User: What surface does this 89-residue minibinder cover on its target, a DUF1330 domain-containing protein from Pseudomonadota?

Target: MTQPAASSHAVIVMYDAPAELDAWMHGDHYREVLATPGVTGVRRYEVLDGPQACRKYLAVIETDDLDATLAWRDSEAGARSQQDANQRGVANRLGLTCRRIY

Starting binder: SKGITPAEKAAGIATAQQLLQYLTSKQAIRHLKSAVLDADGQEQYHQRLYKEGKDKKLQIAEIKENQSNRRIAEYALGLAQAKYKAENN

Structure prediction before any mutation:
């Protein structure tokens, strides 16, 4: 049995946010994330249990063109997107850039 | 950075050292630029809540914390940038 098609890389973002942001996050924000060059999917998780200083949320942003995705995130448009999220109350952000190895 | 305390400089040095233990200087720069953006945006968020009258004492404390976080991240960013420059002549 083969796995479903999966992206070569992921950008994982852990963060805190007020629940009031869910509609914006799942609507306008994730539409923007899905339009990012190379991105093939986004999934958001609520963290149920974790170590001290764990963030409340985790998002997995899958991409098949990591260089293009990172170039967008480093661009003015990417910076504005991050700033918009922070100005709405996203906090304690921790970002990870990952290569799929399985 | 203007107005940075010795404690904040020490935190910036520690932050840069921790990142450079397992990241290239270019990767550390990316993370630190993101940290500066995070601190700036969070400060603006709490300034808005302050103007809206929500728990003003808390919002003042959060504003000051994020201003400090920005100074720390900017200092660490300068260190990572200096390392990158040294690596690339």
């Amino acid at each position: 049995m083969t796995q479903p098609a999966a992206s070569s890389h992921a950008v994982i973002v852990m963060y805190d946010a007020p629940a009031e942001l869910d509609a914006w996050m799942h609507g306008d924000h994730y539409r923007e994330v899905l339009a990012t060059p190379g991105v093939t999917g986004v999934r958001r998780y609520e963290v149920l249990d974790g170590p001290q200083a764990c963030r409340k949320y985790l998002a997995v942003i899958e991409t098949d063109d990591l260089d293009a995705t990172l170039a967008w995130r480093d661009s003015e448009a990417g910076a504005r997107s991050q700033q918009d999220a922070n100005q709405r109350g996203v906090a304690n952000r921790l970002g990870l850039t990952c290569r799929r190895i399985y | 950075s203007k107005g940075i305390t010795p404690a904040e400089k020490a935190a910036g040095i520690a932050t840069a050292q921790q990142l450079l233990q397992y990241l290239t200087s270019k990767q550390a720069i990316r993370h630190l630029k993101s940290a500066v953006l995070d601190a700036d945006g969070q400060e603006q968020y709490h300034q808005r809540l302050y103007k809206e009258g929500k728990d003003k004492k808390l919002q003042i404390a959060e504003i000051k914390e994020n201003q400090s976080n920005r100074r720390i991240a900017e200092y660490a960013l300068g260190l990572a940038q200096a390392k990158y420059k040294a690596e690339n002549n």

Advisor: It covers a largely polar, helical surface running from target Leu70 and Asp74 through Ala79 to Arg88, plus the following loop out to Arg93. The binder meets it with its second helix, from Arg30 to Arg48. All structures and binding effects discussed here are computed predictions, not laboratory measurements.

Each variant is compared with the parent sequence, meaning the best design so far, and changes always refer to binder residues.

User: What does p.Asp40Asn + p.Gln42Asn do?

Advisor: Binder Asp40 hydrogen-bonds to target Gln83, while binder Gln42 bonds to the backbone of target Asn86 and Val90 and rests against Ala91. Predicted affinity rises, and this variant becomes the parent sequence. Asn40 only grazes target Gln83, and Asn42 keeps the glutamine's contacts. A shorter amide may hold the loop with less flexibility to lose, but removing the negative charge could matter too.

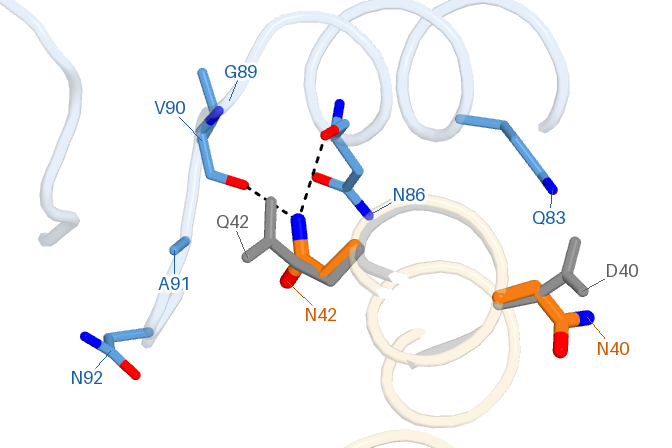
Close-up of p.Asp40Asn + p.Gln42Asn, with old side chains gray, new ones orange and target residues, including Gln83, Asn86 and Val90, blue. Dashes in these pictures mark polar contacts in a single prediction; the discussion ignores those that don't recur across predictions.

User: How about p.Leu37Met + p.Gly41Met?

Advisor: Binder Leu37 sits against target Ala79 and Gln82, and binder Gly41 just brushes target Gln83, Asn86 and Gln87. Predicted affinity is lower, so neither change is kept. The binder sits differently, with Met41 against target Asn86 and Met37 lacking a lasting partner. Bulk in place of glycine may push the helix out of position.

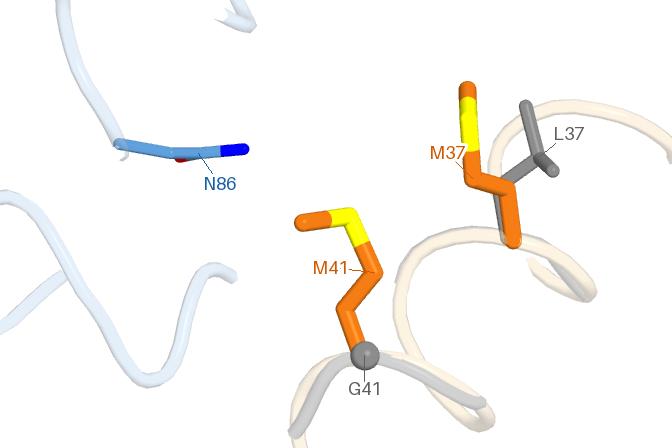
The changes p.Leu37Met + p.Gly41Met near target Asn86, with the earlier binder overlaid on the variant's pose.

User: And p.Asp38Asn + p.Gln44Gly?

Advisor: Binder Asp38 hydrogen-bonds to target Gln82 and Asn86 and lies against Arg93. Binder Gln44 both bonds to and leans on target Gln87. Predicted affinity falls sharply, and the parent sequence stays. The variant cannot be placed reliably, so its contacts are unknown. Plausibly, target Arg93 prefers a negative neighbor, while glycine removes packing and loosens the helix.

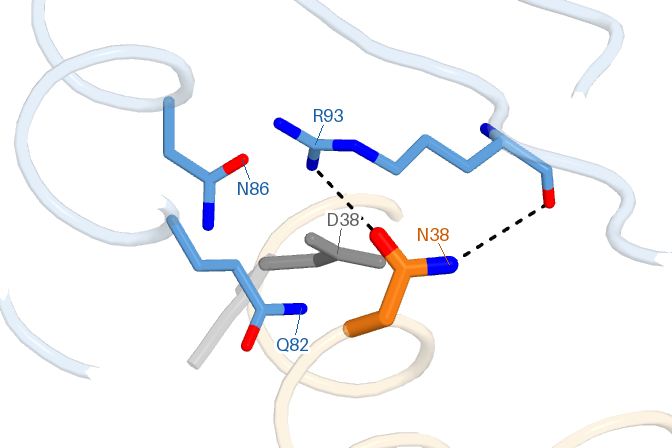
The change p.Asp38Asn beside target Gln82, Asn86 and Arg93.

User: What happens with p.Ser34Asp + p.Tyr45His?

Advisor: Binder Ser34 hydrogen-bonds to target Gln82 and Arg93, and binder Tyr45 covers target Gln87, Arg88 and Gly89. Predicted affinity is far lower, and the pair is dropped. No dependable binding arrangement emerges. Aspartate may fit poorly in the small hydroxyl's space, and histidine offers a smaller, more polar ring.

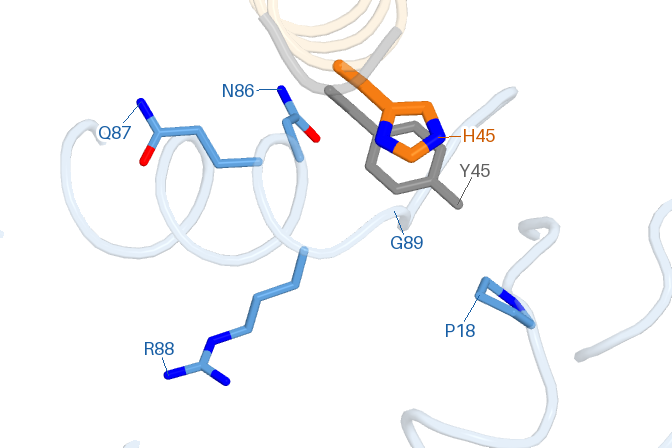
The change p.Tyr45His near target Gln87, Arg88 and Gly89.

User: What about p.Ser34Asp + p.Leu37Tyr?

Advisor: Both original residues meet target Gln82, with the serine also reaching Arg93 and the leucine Ala79. Predicted affinity falls steeply, leaving the parent sequence in place. Binder Asp34 forms a salt bridge with target Arg73 and keeps the backbone bond to Gln82, but loses serine's other hydrogen bonds. Binder Tyr37 touches target Gln82 without Ala79. The new charge pair apparently cannot offset those losses.

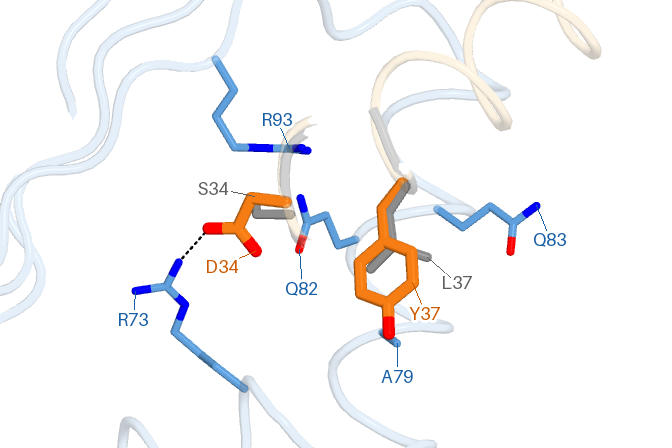
The changes p.Ser34Asp + p.Leu37Tyr among target Arg73, Ala79, Gln82 and Arg93.

User: How does p.Arg30Glu + p.Arg48Tyr fare?

Advisor: Binder Arg30 lies against target Leu70 and forms a salt bridge with Asp74. Binder Arg48 hydrogen-bonds to the backbone of target Gln87. This variant has much lower predicted affinity and is set aside. Its placement is uncertain, but glutamate would probably repel target Asp74, and tyrosine may not reproduce arginine's backbone bond.

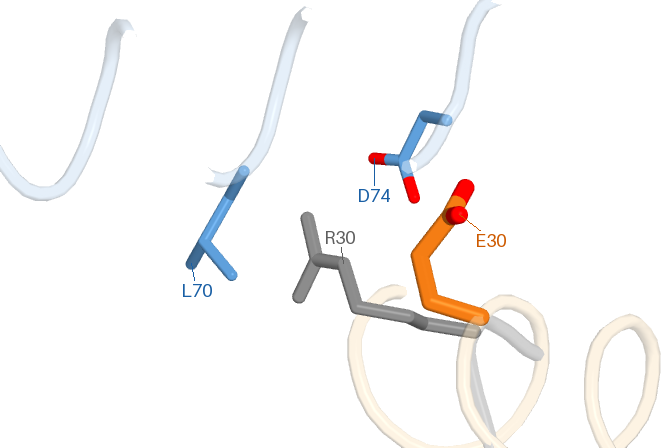
The change p.Arg30Glu near target Leu70 and Asp74, overlaid on the earlier pose.

User: And p.Ser34Tyr + p.Gln44Asn?

Advisor: The binder's serine bonds to target Gln82 and Arg93, and its glutamine to target Gln87. Predicted affinity falls a long way, so both stay as they are. There is no trustworthy model of this complex. A large ring may crowd the serine's site, and asparagine may pack less well against target Gln87.

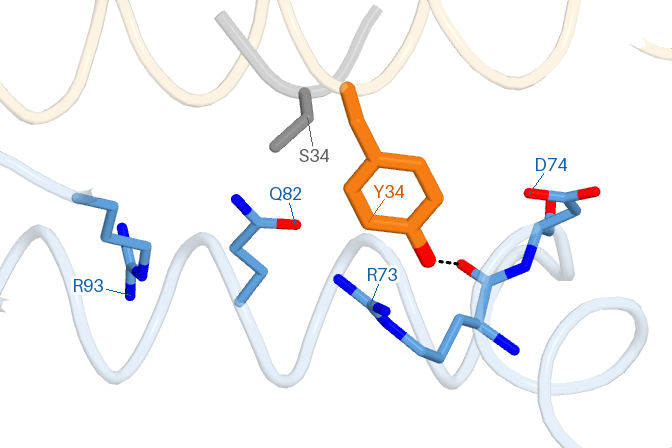
The change p.Ser34Tyr among target Arg73, Asp74, Gln82 and Arg93.

User: What comes of p.Ser34Gln + p.Leu37Asp?

Advisor: Binder Ser34 and Leu37 meet target Gln82 from successive helical turns. With both replaced, predicted affinity is far lower, and the variant is discarded. Its position is unresolved. Glutamine may be too long for the serine's bonds, and aspartate puts a charge where a nonpolar side chain covers the methyl group of target Ala79.

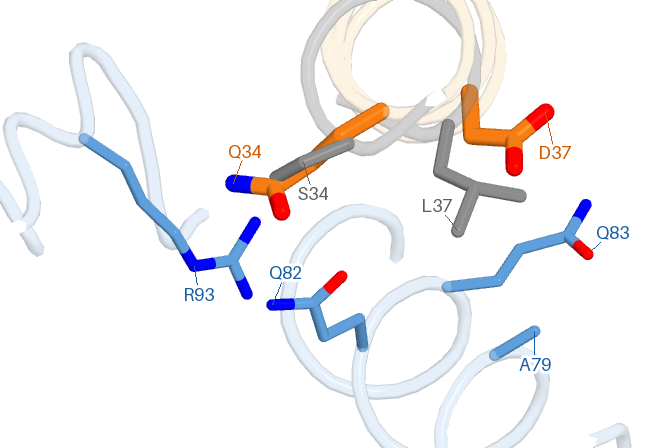
The changes p.Ser34Gln + p.Leu37Asp near target Ala79, Gln82 and Arg93.

User: What about p.Leu37Gly + p.Arg48Glu?

Advisor: The binder's leucine rests on target Ala79 and Gln82, and its arginine bonds to the target backbone at Gln87. Predicted affinity falls heavily, and the parent sequence holds. No clear geometry is predicted. The likely costs are that glycine has no side chain to pack and a charged glutamate cannot donate arginine's hydrogen bond.

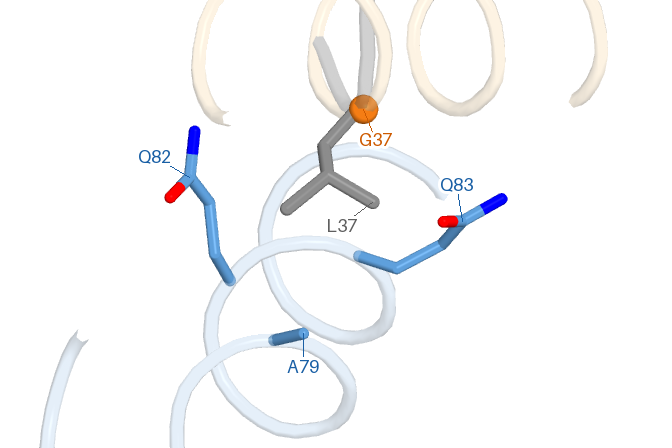
The change p.Leu37Gly near target Ala79, Gln82 and Gln83, overlaid on the earlier pose.

User: And p.Asn42Asp + p.Arg48Thr?

Advisor: Both original residues bond to the target backbone, the asparagine at Asn86 and Val90 and the arginine at Gln87. Predicted affinity is much lower, so neither change carries forward. The model settles on no convincing arrangement. Backbone carbonyls need donors, which may explain the result: aspartate lacks the amide's donor, and threonine is probably too short.

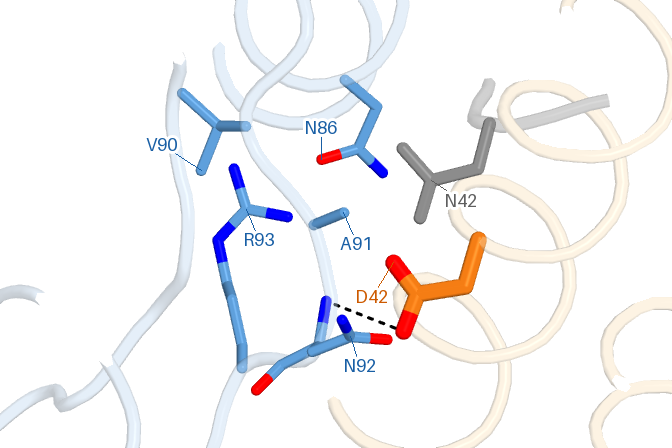
The change p.Asn42Asp beside target Asn86, Val90 and Ala91.

User: How does p.Leu37Met + p.Arg48Tyr compare?

Advisor: Binder Leu37 contacts target Ala79 and Gln82, and binder Arg48 reaches the backbone of target Gln87. A large fall in predicted affinity rules the pair out. The new contacts cannot be read with confidence. Flexible methionine may pack less firmly and tyrosine may miss the backbone, though neither change is tested alone.

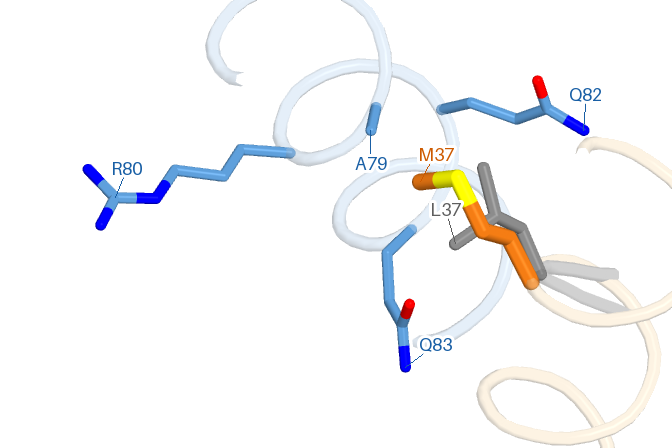
The change p.Leu37Met near target Ala79, Arg80, Gln82 and Gln83, overlaid on the earlier pose.

User: What does p.Ala35Gln + p.Leu37Ile do?

Advisor: Binder Ala35 has no consistent target contact, while Leu37 rests on target Ala79 and Gln82. Predicted affinity is higher, making this the parent sequence. Binder Ile37 keeps both contacts and adds target Gln83, and binder Gln35 still has no regular partner. Nearby, binder Gln44 gains a hydrogen bond to target Gln83, and binder Asn42 trades its contact with target Ala91 for added bonding and packing with Asn86. Isoleucine's branch near the backbone may seat the helix more snugly, although an indirect contribution from Gln35 is possible.

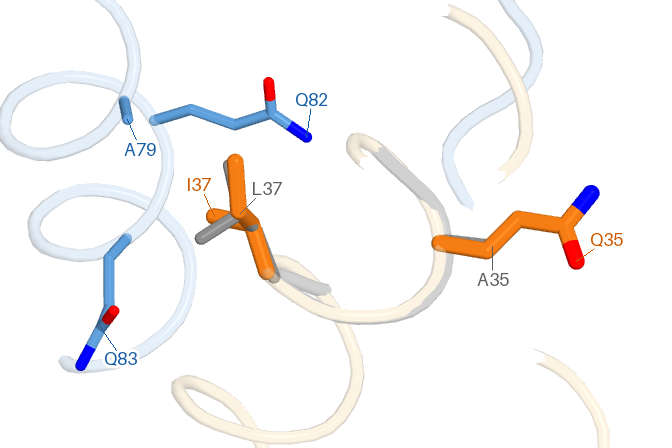
The changes p.Ala35Gln + p.Leu37Ile with target Ala79, Gln82 and Gln83.

User: How about p.Asp38Glu + p.Tyr45Met?

Advisor: Binder Asp38 bonds to target Gln82 and Asn86 and makes a salt bridge with Arg93. Binder Tyr45 lies across target Gln87 to Gly89. Predicted affinity falls sharply, and the pair is rejected. No reliable placement is found. Glutamate keeps the charge, which suggests that the acid's length, the tyrosine's flat ring, or both matter.

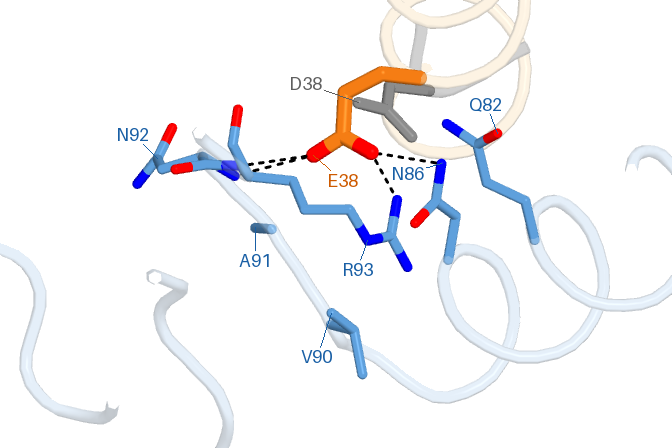
The change p.Asp38Glu among target Gln82, Asn86 and Arg93.

User: And p.Asp38Trp + p.Tyr45His?

Advisor: Again, the binder's aspartate links target Gln82, Asn86 and Arg93, and its tyrosine covers target Gln87 to Gly89. Predicted affinity is far lower, so the parent sequence remains. The binder shifts: its Trp38 lies against target Arg73, Arg93, Leu94 and Gly95 and bonds to Gln82, while its His45 moves to target Ala91 and Asn92. These contacts seem a poor trade for the salt bridge and the original seating.

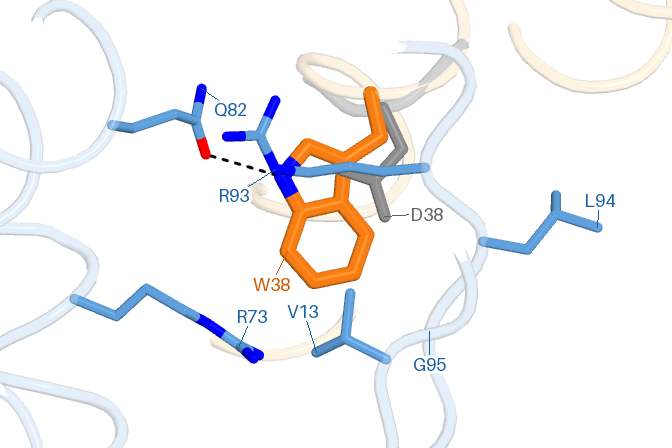
The change p.Asp38Trp near target Arg73, Arg93, Leu94 and Gly95, with the earlier binder overlaid on the variant's pose.

User: What happens with p.Ser34Asp + p.Asp38Glu?

Advisor: Both original residues hydrogen-bond to target Gln82, and the aspartate also engages target Asn86 and Arg93. Predicted affinity falls greatly, and neither change is adopted. The complex is too uncertain to describe. Acids one turn apart may repel each other, and the larger side chains could disturb a closely fitted bond network.

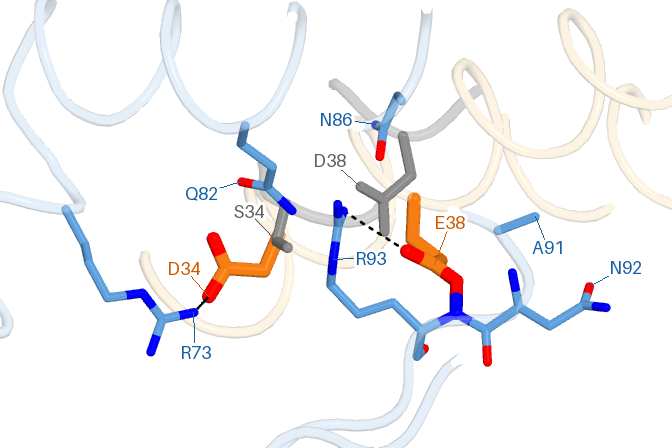
The changes p.Ser34Asp + p.Asp38Glu near target Arg73, Gln82, Asn86 and Arg93.

User: What about p.Ile37Leu + p.Asn40Asp?

Advisor: Binder Ile37 meets target Ala79, Gln82 and Gln83, the last of which binder Asn40 only skims. Restoring these starting residues gives lower predicted affinity, so the parent sequence stands. Leu37 loses target Gln83, Asp40 bonds to it again, and binder Gln44 stops doing so. Binder Asn42 regains target Ala91. Packing against target Gln83 may be worth more than the aspartate's hydrogen bond, but the two effects cannot be separated.

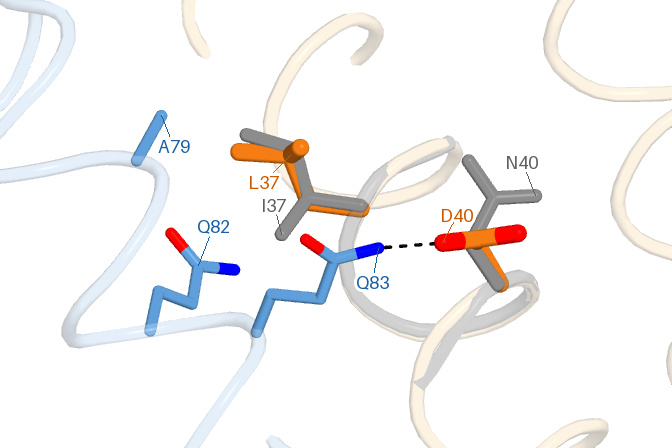
The changes p.Ile37Leu + p.Asn40Asp beside target Ala79, Gln82 and Gln83.

User: And p.Gln44Val + p.Ala80Val?

Advisor: Binder Gln44 hydrogen-bonds to target Gln83 and Gln87 and leans on the latter. Binder Ala80, in the third helix, has no stable target contact. Predicted affinity rises, and both changes enter the parent sequence. Val44 keeps the packing against target Gln87 without those bonds, and binder Val80 stays outside the interface. The contacts do not explain the gain. Perhaps exposed hydrogen bonds add little in competition with water, or Val80 helps the binder's own fold.

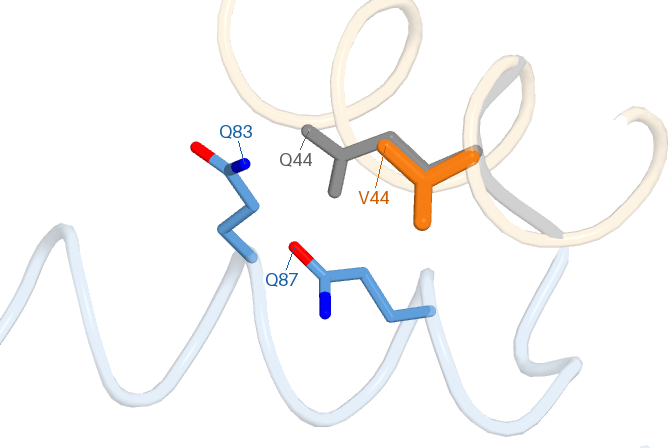
The change p.Gln44Val beside target Gln83 and Gln87.

User: Which design is best overall?

Advisor: It carries p.Ala35Gln + p.Leu37Ile + p.Asp40Asn + p.Gln42Asn + p.Gln44Val + p.Ala80Val. Its predicted affinity is far higher than the starting binder's, and its interface is modelled with confidence.

Final binder: SKGITPAEKAAGIATAQQLLQYLTSKQAIRHLKSQVIDANGNEVYHQRLYKEGKDKKLQIAEIKENQSNRRIAEYALGLVQAKYKAENN

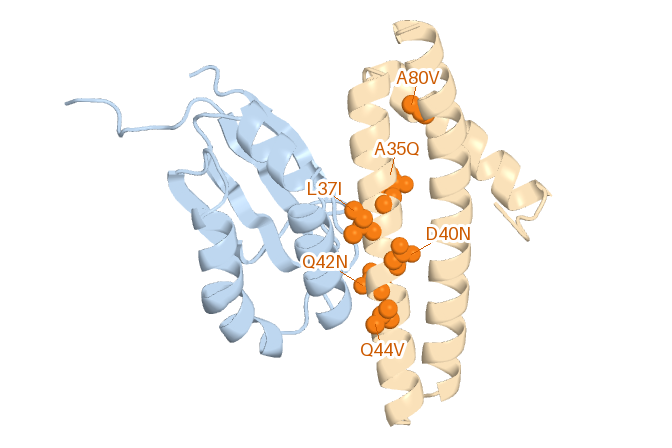
The whole final complex, with the target pale blue, the binder pale orange and side chains that differ from the start as orange spheres.

User: So what does this target want from a binder?

Advisor: The predictions favor a helix with compact side chains at the center of its binding face. These are a small hydroxyl at binder position 34 for target Gln82, a branched nonpolar isoleucine at 37 for target Ala79, Gln82 and Gln83, and a short acid at 38 for target Gln82, Asn86 and Arg93. A short amide at 42 serves the target backbone at Asn86 and Val90.

Toward the ends, they favor arginine at 30 for target Asp74, tyrosine at 45 across target Gln87 to Gly89, and arginine at 48 for the backbone of target Gln87. Positions 40 and 44 appear not to need hydrogen bonds to the target, with neutral asparagine and compact valine sufficing.

They disfavor larger or acidic residues at 34, bulk at 38 or 41, acids at 30, 37, 42 or 48, glycine, methionine or tyrosine at 37, and replacing binder Tyr45 or Arg48. Because every variant pairs two changes, each single-position preference remains an inference.